Designing a nanobody against a Chitinimonas Hpt domain

The target was an Hpt domain-containing protein from Chitinimonas, possibly just one domain of the full protein. The site was a helical surface, approached by all three CDR loops of a nanobody. Every structure here was computed, and each effect on binding came from a calculated assessment of the interface, with no experiment behind it.

Target sequence: MMDLHGNTTEFQERLLATFWREAQGHIDAMTPLLAWLEPAASGDNQVRALERLFREAHGLKGAAQVVDRPEIAAQSRQLERLVMSVRQCEQPITSAQAAALIDAVAATQHAVLRDKQG

Starting nanobody: QVKLEESGGGSVQAGGSLRLSCAASGHISRSYIMGWFRQVPGKEREGVARINSPVNLKWYADSVRDRFTISQDNAKNTVYLQMNSLKLEDTAIYYCTLEYIILGRGLTIIYVWGQGTQVTVSS

This is the structural model for those sequences.
């Protein structure tokens, strides 16, 4: 990193702070969607929850790539792929699929927290 | 230590309308679901409507679908329940709820309940 007039370091710090806030925003949007993925939930609600979950994962992946955070990008990509595979089944979500989605969002949240903590 | 304050209950003739409000105060995480449950004395509480607040997705019980509308004002941490075409069977105590969704080894839901507001529908 080049410290040109001190502004580059401060600019990068603001970029990362913005990224972590936006990354937490993605996680906050994903987390309640998991409550609507229960096998007994309405099929329409599951479809809408999966569509939104895909968009949030996609957005977090893109943001992580822009600020060069490859672990967060990789976790977001894995979540994105899992959501897509569940959506392509076009069947009511199973308990195993719901558990896998919960685990994938949790792994993504953990990656964001580790990155923020240093 | 979130607190929920309901308002807007009361008495109305069948076919009428009421609008319930619920304001949340205190420390509120960004990851929550707000909604309404109701209880007829002697029966279990039942879900009426829920809104996934971060993404504005809505759920309704079959008994109220197309008659009730849930909405939110995120700037005020407030949800509303517009109740139209009210029926005698809608008579109940209506409770505002906030559901914290905690993500760890699985999914944990913690409920916060309001004090309840009476809705009475008469002939």

Residues are numbered sequentially along each chain, not by an antibody scheme. At the start, CDR1 lay against the target's Asp28, Pro32 and Trp36, CDR2 spanned Ala29, Pro32, Trp36, Arg48 and Arg52, and CDR3 reached from Thr31 and Ala35 to Val105 and Ala106. Each design added one mutation to the current lead, initially this nanobody.

1. Per the model, Leu107Asp in CDR3 probably lowered affinity sharply. The leucine had rested against the target's Leu34 and Ala35, and with aspartate the binder could not be placed reliably. Forcing a charge onto a nonpolar patch was a plausible cause, though there was no trustworthy structure to confirm it.

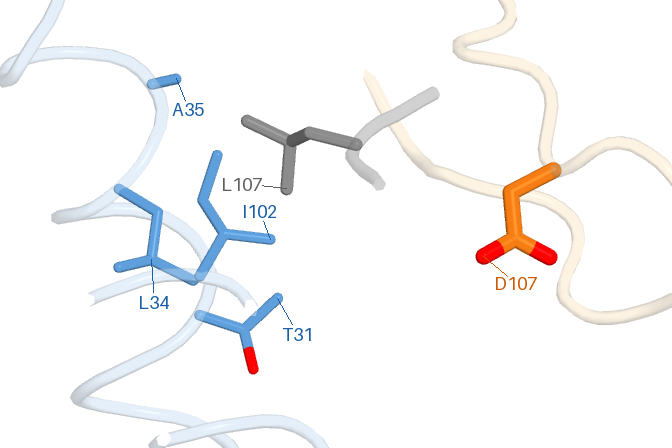
Leu107Asp, overlaid on the earlier pose near target Leu34 and Ala35, with the old side chain gray, the new one orange and target residues blue. Only one of the repeated predictions is pictured each time, with dashes for its possible hydrogen bonds; the text counts only contacts that most of the models share.

2. In silico, the affinity of Ile109Leu, also in CDR3, was on par with the current lead. Isoleucine only grazed the target's Ala35, and leucine made no consistent contact. The binder's Leu107 picked up target Ile102, but to no evident benefit, and the starting nanobody remained the lead.

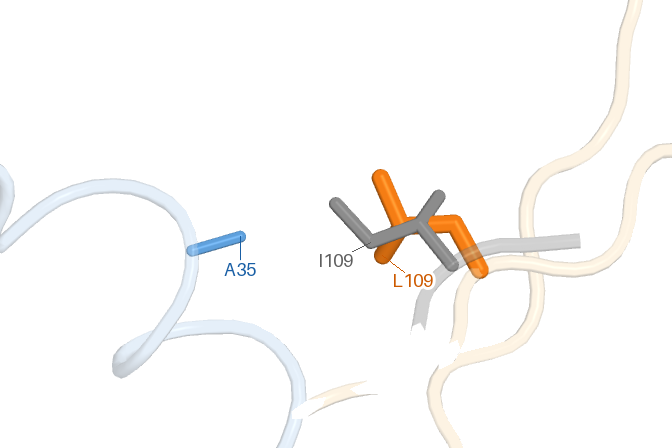
Ile109Leu beside target Ala35.

3. With Lys58Ile in CDR2, the binder's predicted hold was stronger. Lysine had only brushed the target's Trp36, Asn45 and Arg48, whereas the new residue hydrogen-bonded to Asn45 through its backbone. Elsewhere, binder Arg30 reached Gly25 and Leu107 reached Ile102, while Ser31 lost its bond to the backbone of Asp28. Isoleucine may have steadied the local backbone, and removing a positive charge near Arg48 may also have helped. This design became the current lead.

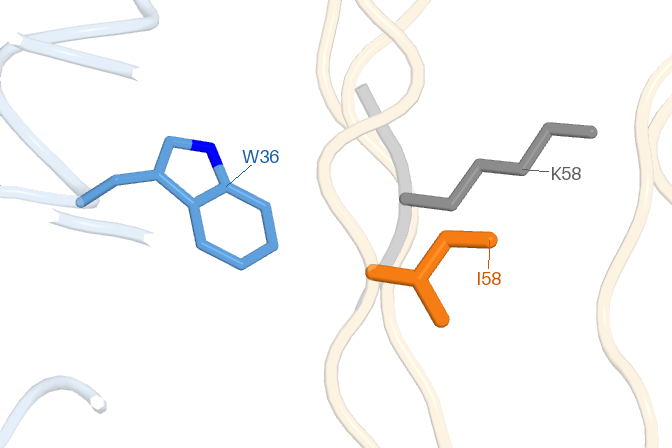
Lys58Ile beside target Trp36.

4. With Leu57Val, one position earlier in CDR2, the binder was expected to bind far less avidly. Leucine had nestled among the target's Trp36, Asn45, Arg48 and Ala49. Valine kept Trp36 but otherwise met Leu33 and Arg52, in a shifted pose. The backbone hydrogen bonds from binder Asn56 to Arg48 and Ile58 to Asn45 disappeared, and a new salt bridge between Arg30 and target Asp28 did not compensate. Leucine's shape seemed to matter for seating the loop.

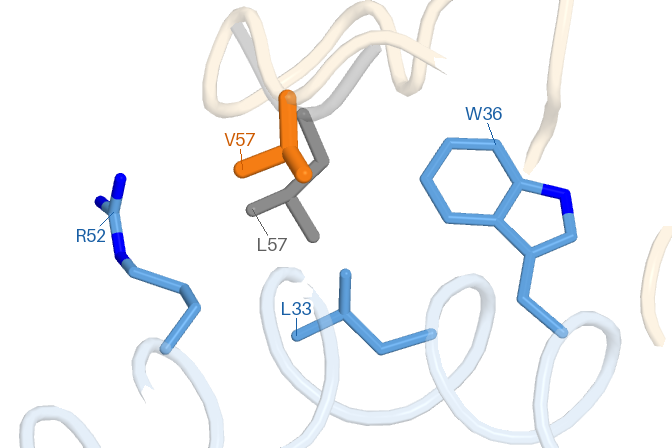
Leu57Val near target Leu33, Trp36 and Arg52, with the old binder overlaid on the new pose.

5. Carrying Ile101Pro in CDR3, the nanobody was computed to be a weaker binder than the current lead. Proline touched the target's Thr31 and Pro32 just as isoleucine had, and only the contact between binder Arg30 and Gly25 was lost. The contacts did little to explain the decline; proline's constraint on the backbone was one possibility.

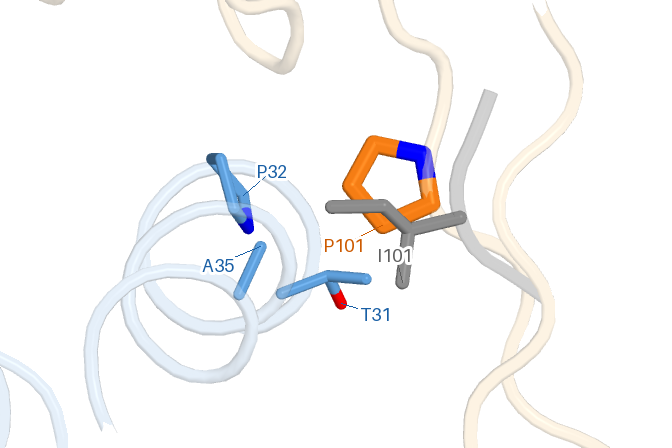
Ile101Pro beside target Thr31, Pro32 and Ala35.

6. The prediction for Ser31Tyr in CDR1 was no real departure from the current lead. Serine touched the target's Ala29, and the larger tyrosine added Asp28, while Arg30 again let go of Gly25. There was apparently room for a ring here, but little reward for it.

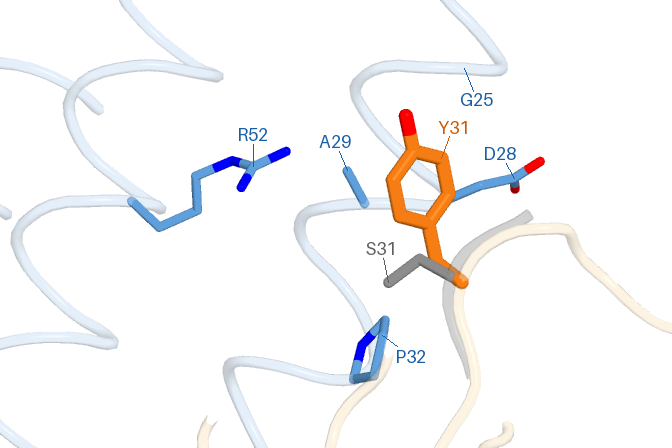
Ser31Tyr near target Asp28, Ala29 and Pro32.

7. According to the model, Asn52Trp in CDR2 probably left affinity unaltered. Asparagine had leaned on the target's Trp36 and hydrogen-bonded to it. Tryptophan gave up that bond and spread across Ala29, Pro32, Leu33 and Trp36, while binder Arg30 lost Gly25 and Leu57 lost Ala49. The gains and losses may simply have cancelled.

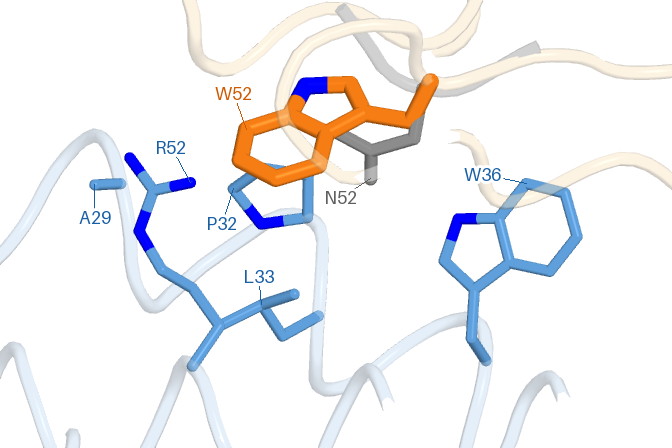
Asn52Trp among target Ala29, Pro32, Leu33 and Trp36.

8. The computed affinity of Leu57Tyr fell far below that of the current lead. Tyrosine retained the target's Trp36 and Arg48 but traded Asn45 and Ala49 for Leu33 and Arg52. As with valine, the pose shifted and the backbone bonds from binder Asn56 and Ile58 were lost. With both a smaller and a larger side chain doing this, fit looked more important than size alone.

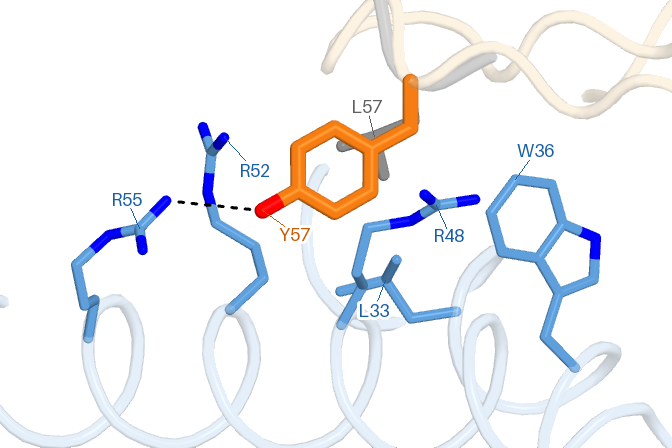
Leu57Tyr near target Trp36, Arg48 and Arg52, with the old binder overlaid on the new pose.

9. In the Ile33Asn variant, altered in CDR1, the modelled hold on the target was much stronger. Isoleucine had offered only nonpolar contact with the target's Pro32 and Trp36. Asparagine kept both and added hydrogen bonds to the Pro32 backbone and to Trp36. Binder Arg50 also bonded to the backbone of Ala35, and Val55 gained Leu33 and Arg48, although Leu57 lost Ala49. A compact amide, able to both donate and accept hydrogen bonds, apparently satisfied polar groups within this greasy patch. The design, still carrying Lys58Ile, became the current lead.

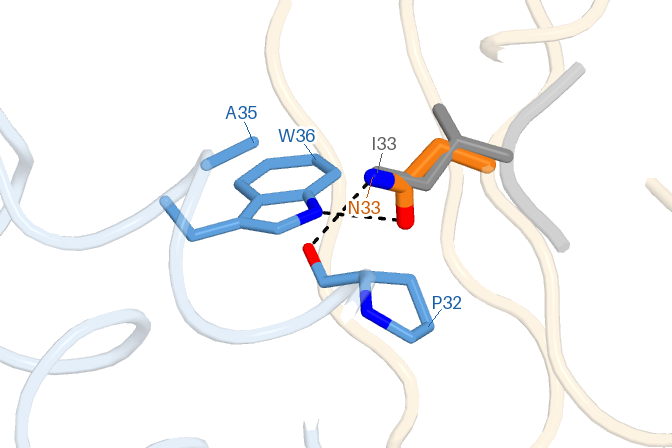
Ile33Asn beside target Pro32, Ala35 and Trp36.

10. With Tyr32Phe in CDR1, the binder was predicted to bind much as before. Either ring only skimmed the target's Pro32, so the hydroxyl seemed dispensable. Binder Ser31 gained a bond to the Ala29 backbone and Leu57 regained Ala49, while Arg30 came close to the similarly charged Arg52, with no net effect.

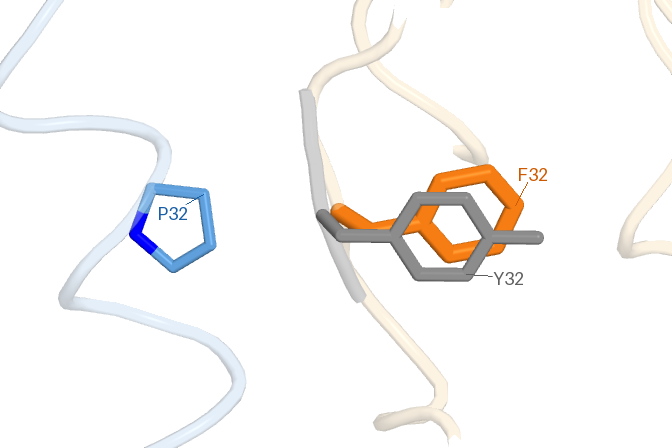
Tyr32Phe beside target Pro32.

11. Carrying Leu57Asp, the nanobody was modelled as a far weaker binder than the current lead. Aspartate kept the target's Trp36, left Asn45 and Arg48 for Leu33 and Arg52, and formed a salt bridge with the latter. Binder Asn33 lost its hydrogen bond to Trp36, and Val55 lost Leu33 and Arg48. Like valine and tyrosine, aspartate seemed to unseat the loop, and new polar contacts, including Arg30 with Asp28, did not repay that.

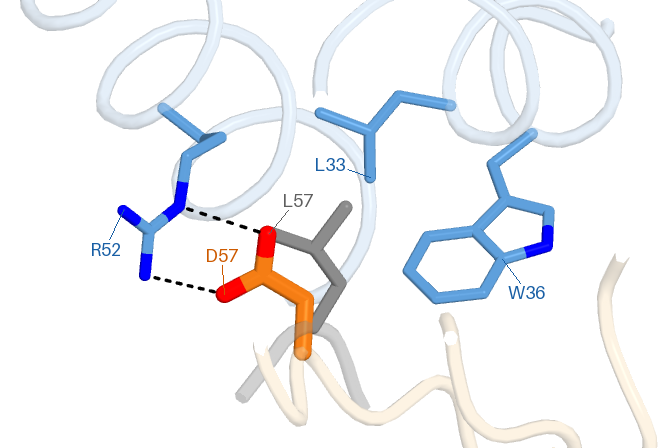
Leu57Asp near target Leu33, Trp36 and Arg52, with the old binder overlaid on the new pose.

12. For Ser29His in CDR1, the calculation showed no appreciable change in affinity. Serine sat against the target's Asp28, and histidine hydrogen-bonded to it. At the rim of an interface, where water competes for the same groups, such a bond may be worth little.

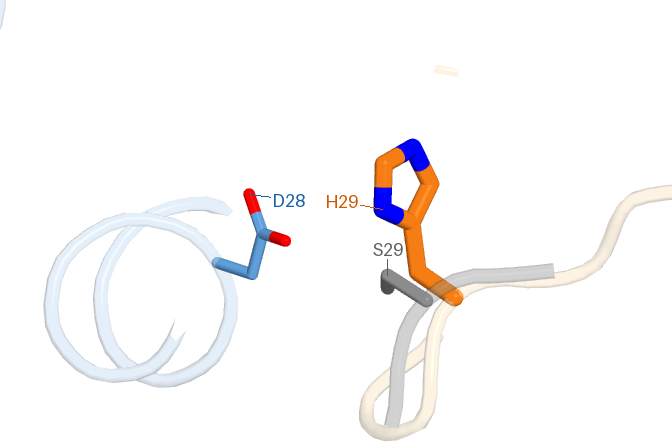
Ser29His beside target Asp28.

13. By the model's estimate, Asn33His probably cost a great deal of affinity. Yet histidine reproduced asparagine's contacts, including the hydrogen bonds to the target's Pro32 backbone and Trp36. Binder Arg30 gained Asp28, and the one loss was the bond from Arg50 to the Ala35 backbone. That bond had also been absent with isoleucine, so asparagine may have been uniquely accommodating to Arg50 among the three, though the contacts hardly explained so large a drop.

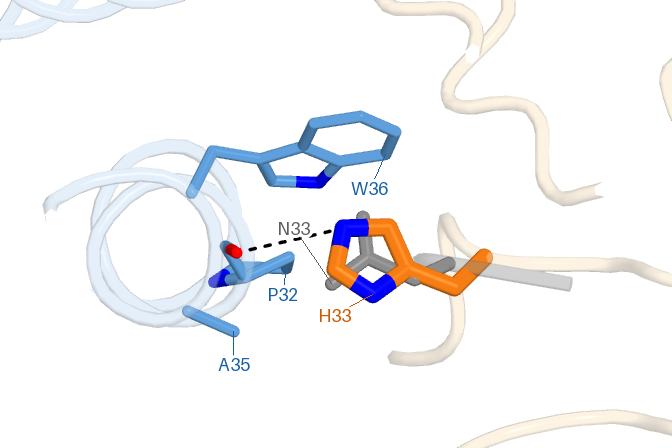
Asn33His beside target Pro32, Ala35 and Trp36.

14. In silico, Gly106Pro in CDR3 roughly matched the affinity of the current lead. Glycine had just reached the target's Ile102, proline had no persistent partner, and binder Leu103 lost Leu34. This part of the loop apparently tolerated stiffening without profiting from it.

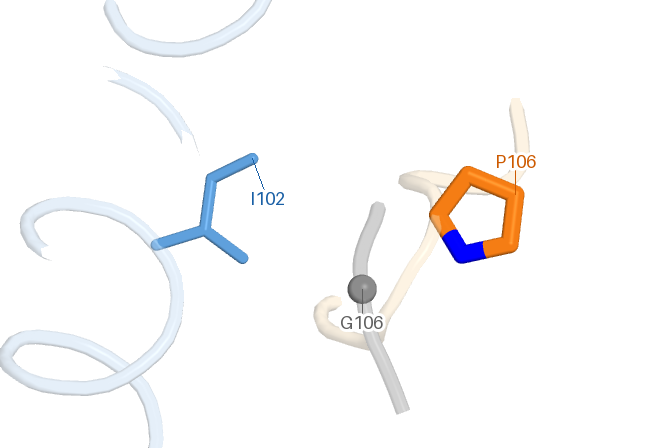
Gly106Pro near target Ile102.

15. In the Ser29Asn variant, the predicted grip was essentially unchanged. Asparagine did not maintain serine's contact with the target's Asp28. Together with histidine, this suggested that position 29 contributed little whether it touched, bonded or let go.

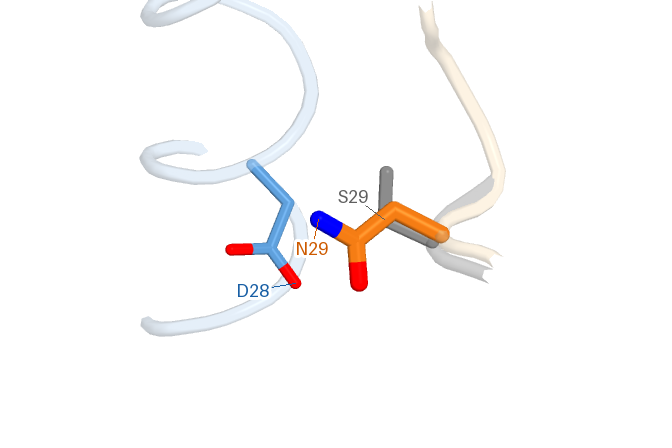
Ser29Asn near target Asp28.

16. With Ile109Val, the binder was expected to bind about as avidly as before. Valine lost isoleucine's faint contact with the target's Ala35, as leucine had, again pointing to a peripheral position.

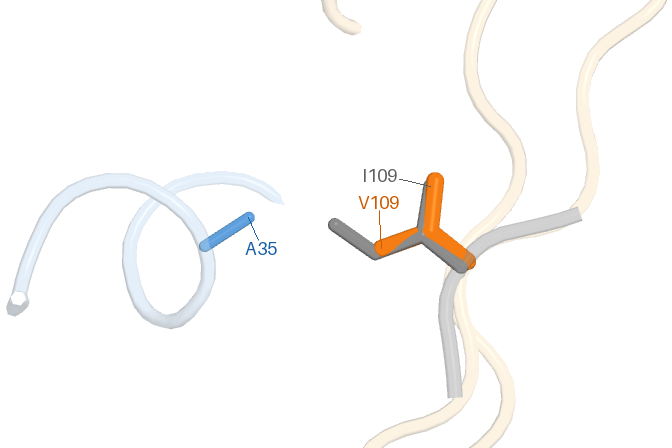
Ile109Val near target Ala35.

The best design overall was design 9, combining Lys58Ile and Ile33Asn. It was predicted to bind far better than the starting nanobody, with a confidently modelled interface.

Final nanobody: QVKLEESGGGSVQAGGSLRLSCAASGHISRSYNMGWFRQVPGKEREGVARINSPVNLIWYADSVRDRFTISQDNAKNTVYLQMNSLKLEDTAIYYCTLEYIILGRGLTIIYVWGQGTQVTVSS

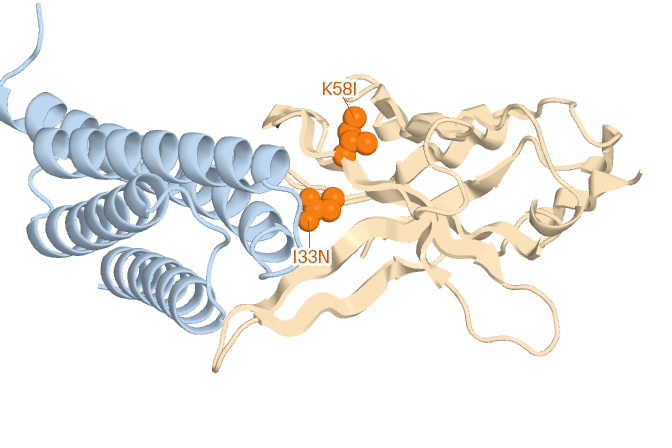
The whole final complex, with the target pale blue, the binder pale orange and side chains that differ from the start as orange spheres.

So what did this target want? The predictions favored a close fit around its Pro32, Ala35 and Trp36. That meant a small amide, asparagine, at binder position 33, with Arg50 bonding to the Ala35 backbone. In CDR2 they favored leucine at 57, against the target's Trp36, Asn45 and Arg48, and isoleucine over lysine at 58, with the backbones of binder residues 56 and 58 bonded to Arg48 and Asn45. In CDR3 they favored keeping Ile101 against Thr31 and Leu107 against the nonpolar Leu34, Ala35 and Ile102, although each was tested with only one replacement.

The predictions argued against valine, tyrosine or aspartate at binder position 57, histidine or the original isoleucine at 33, proline at 101 and aspartate at 107. Positions 29, 31, 32, 52, 106 and 109 tolerated the mutations tried but gained nothing. Extra contacts or a new salt bridge were not enough in themselves; the models favored side chains that fitted while preserving the hydrogen bonds around them.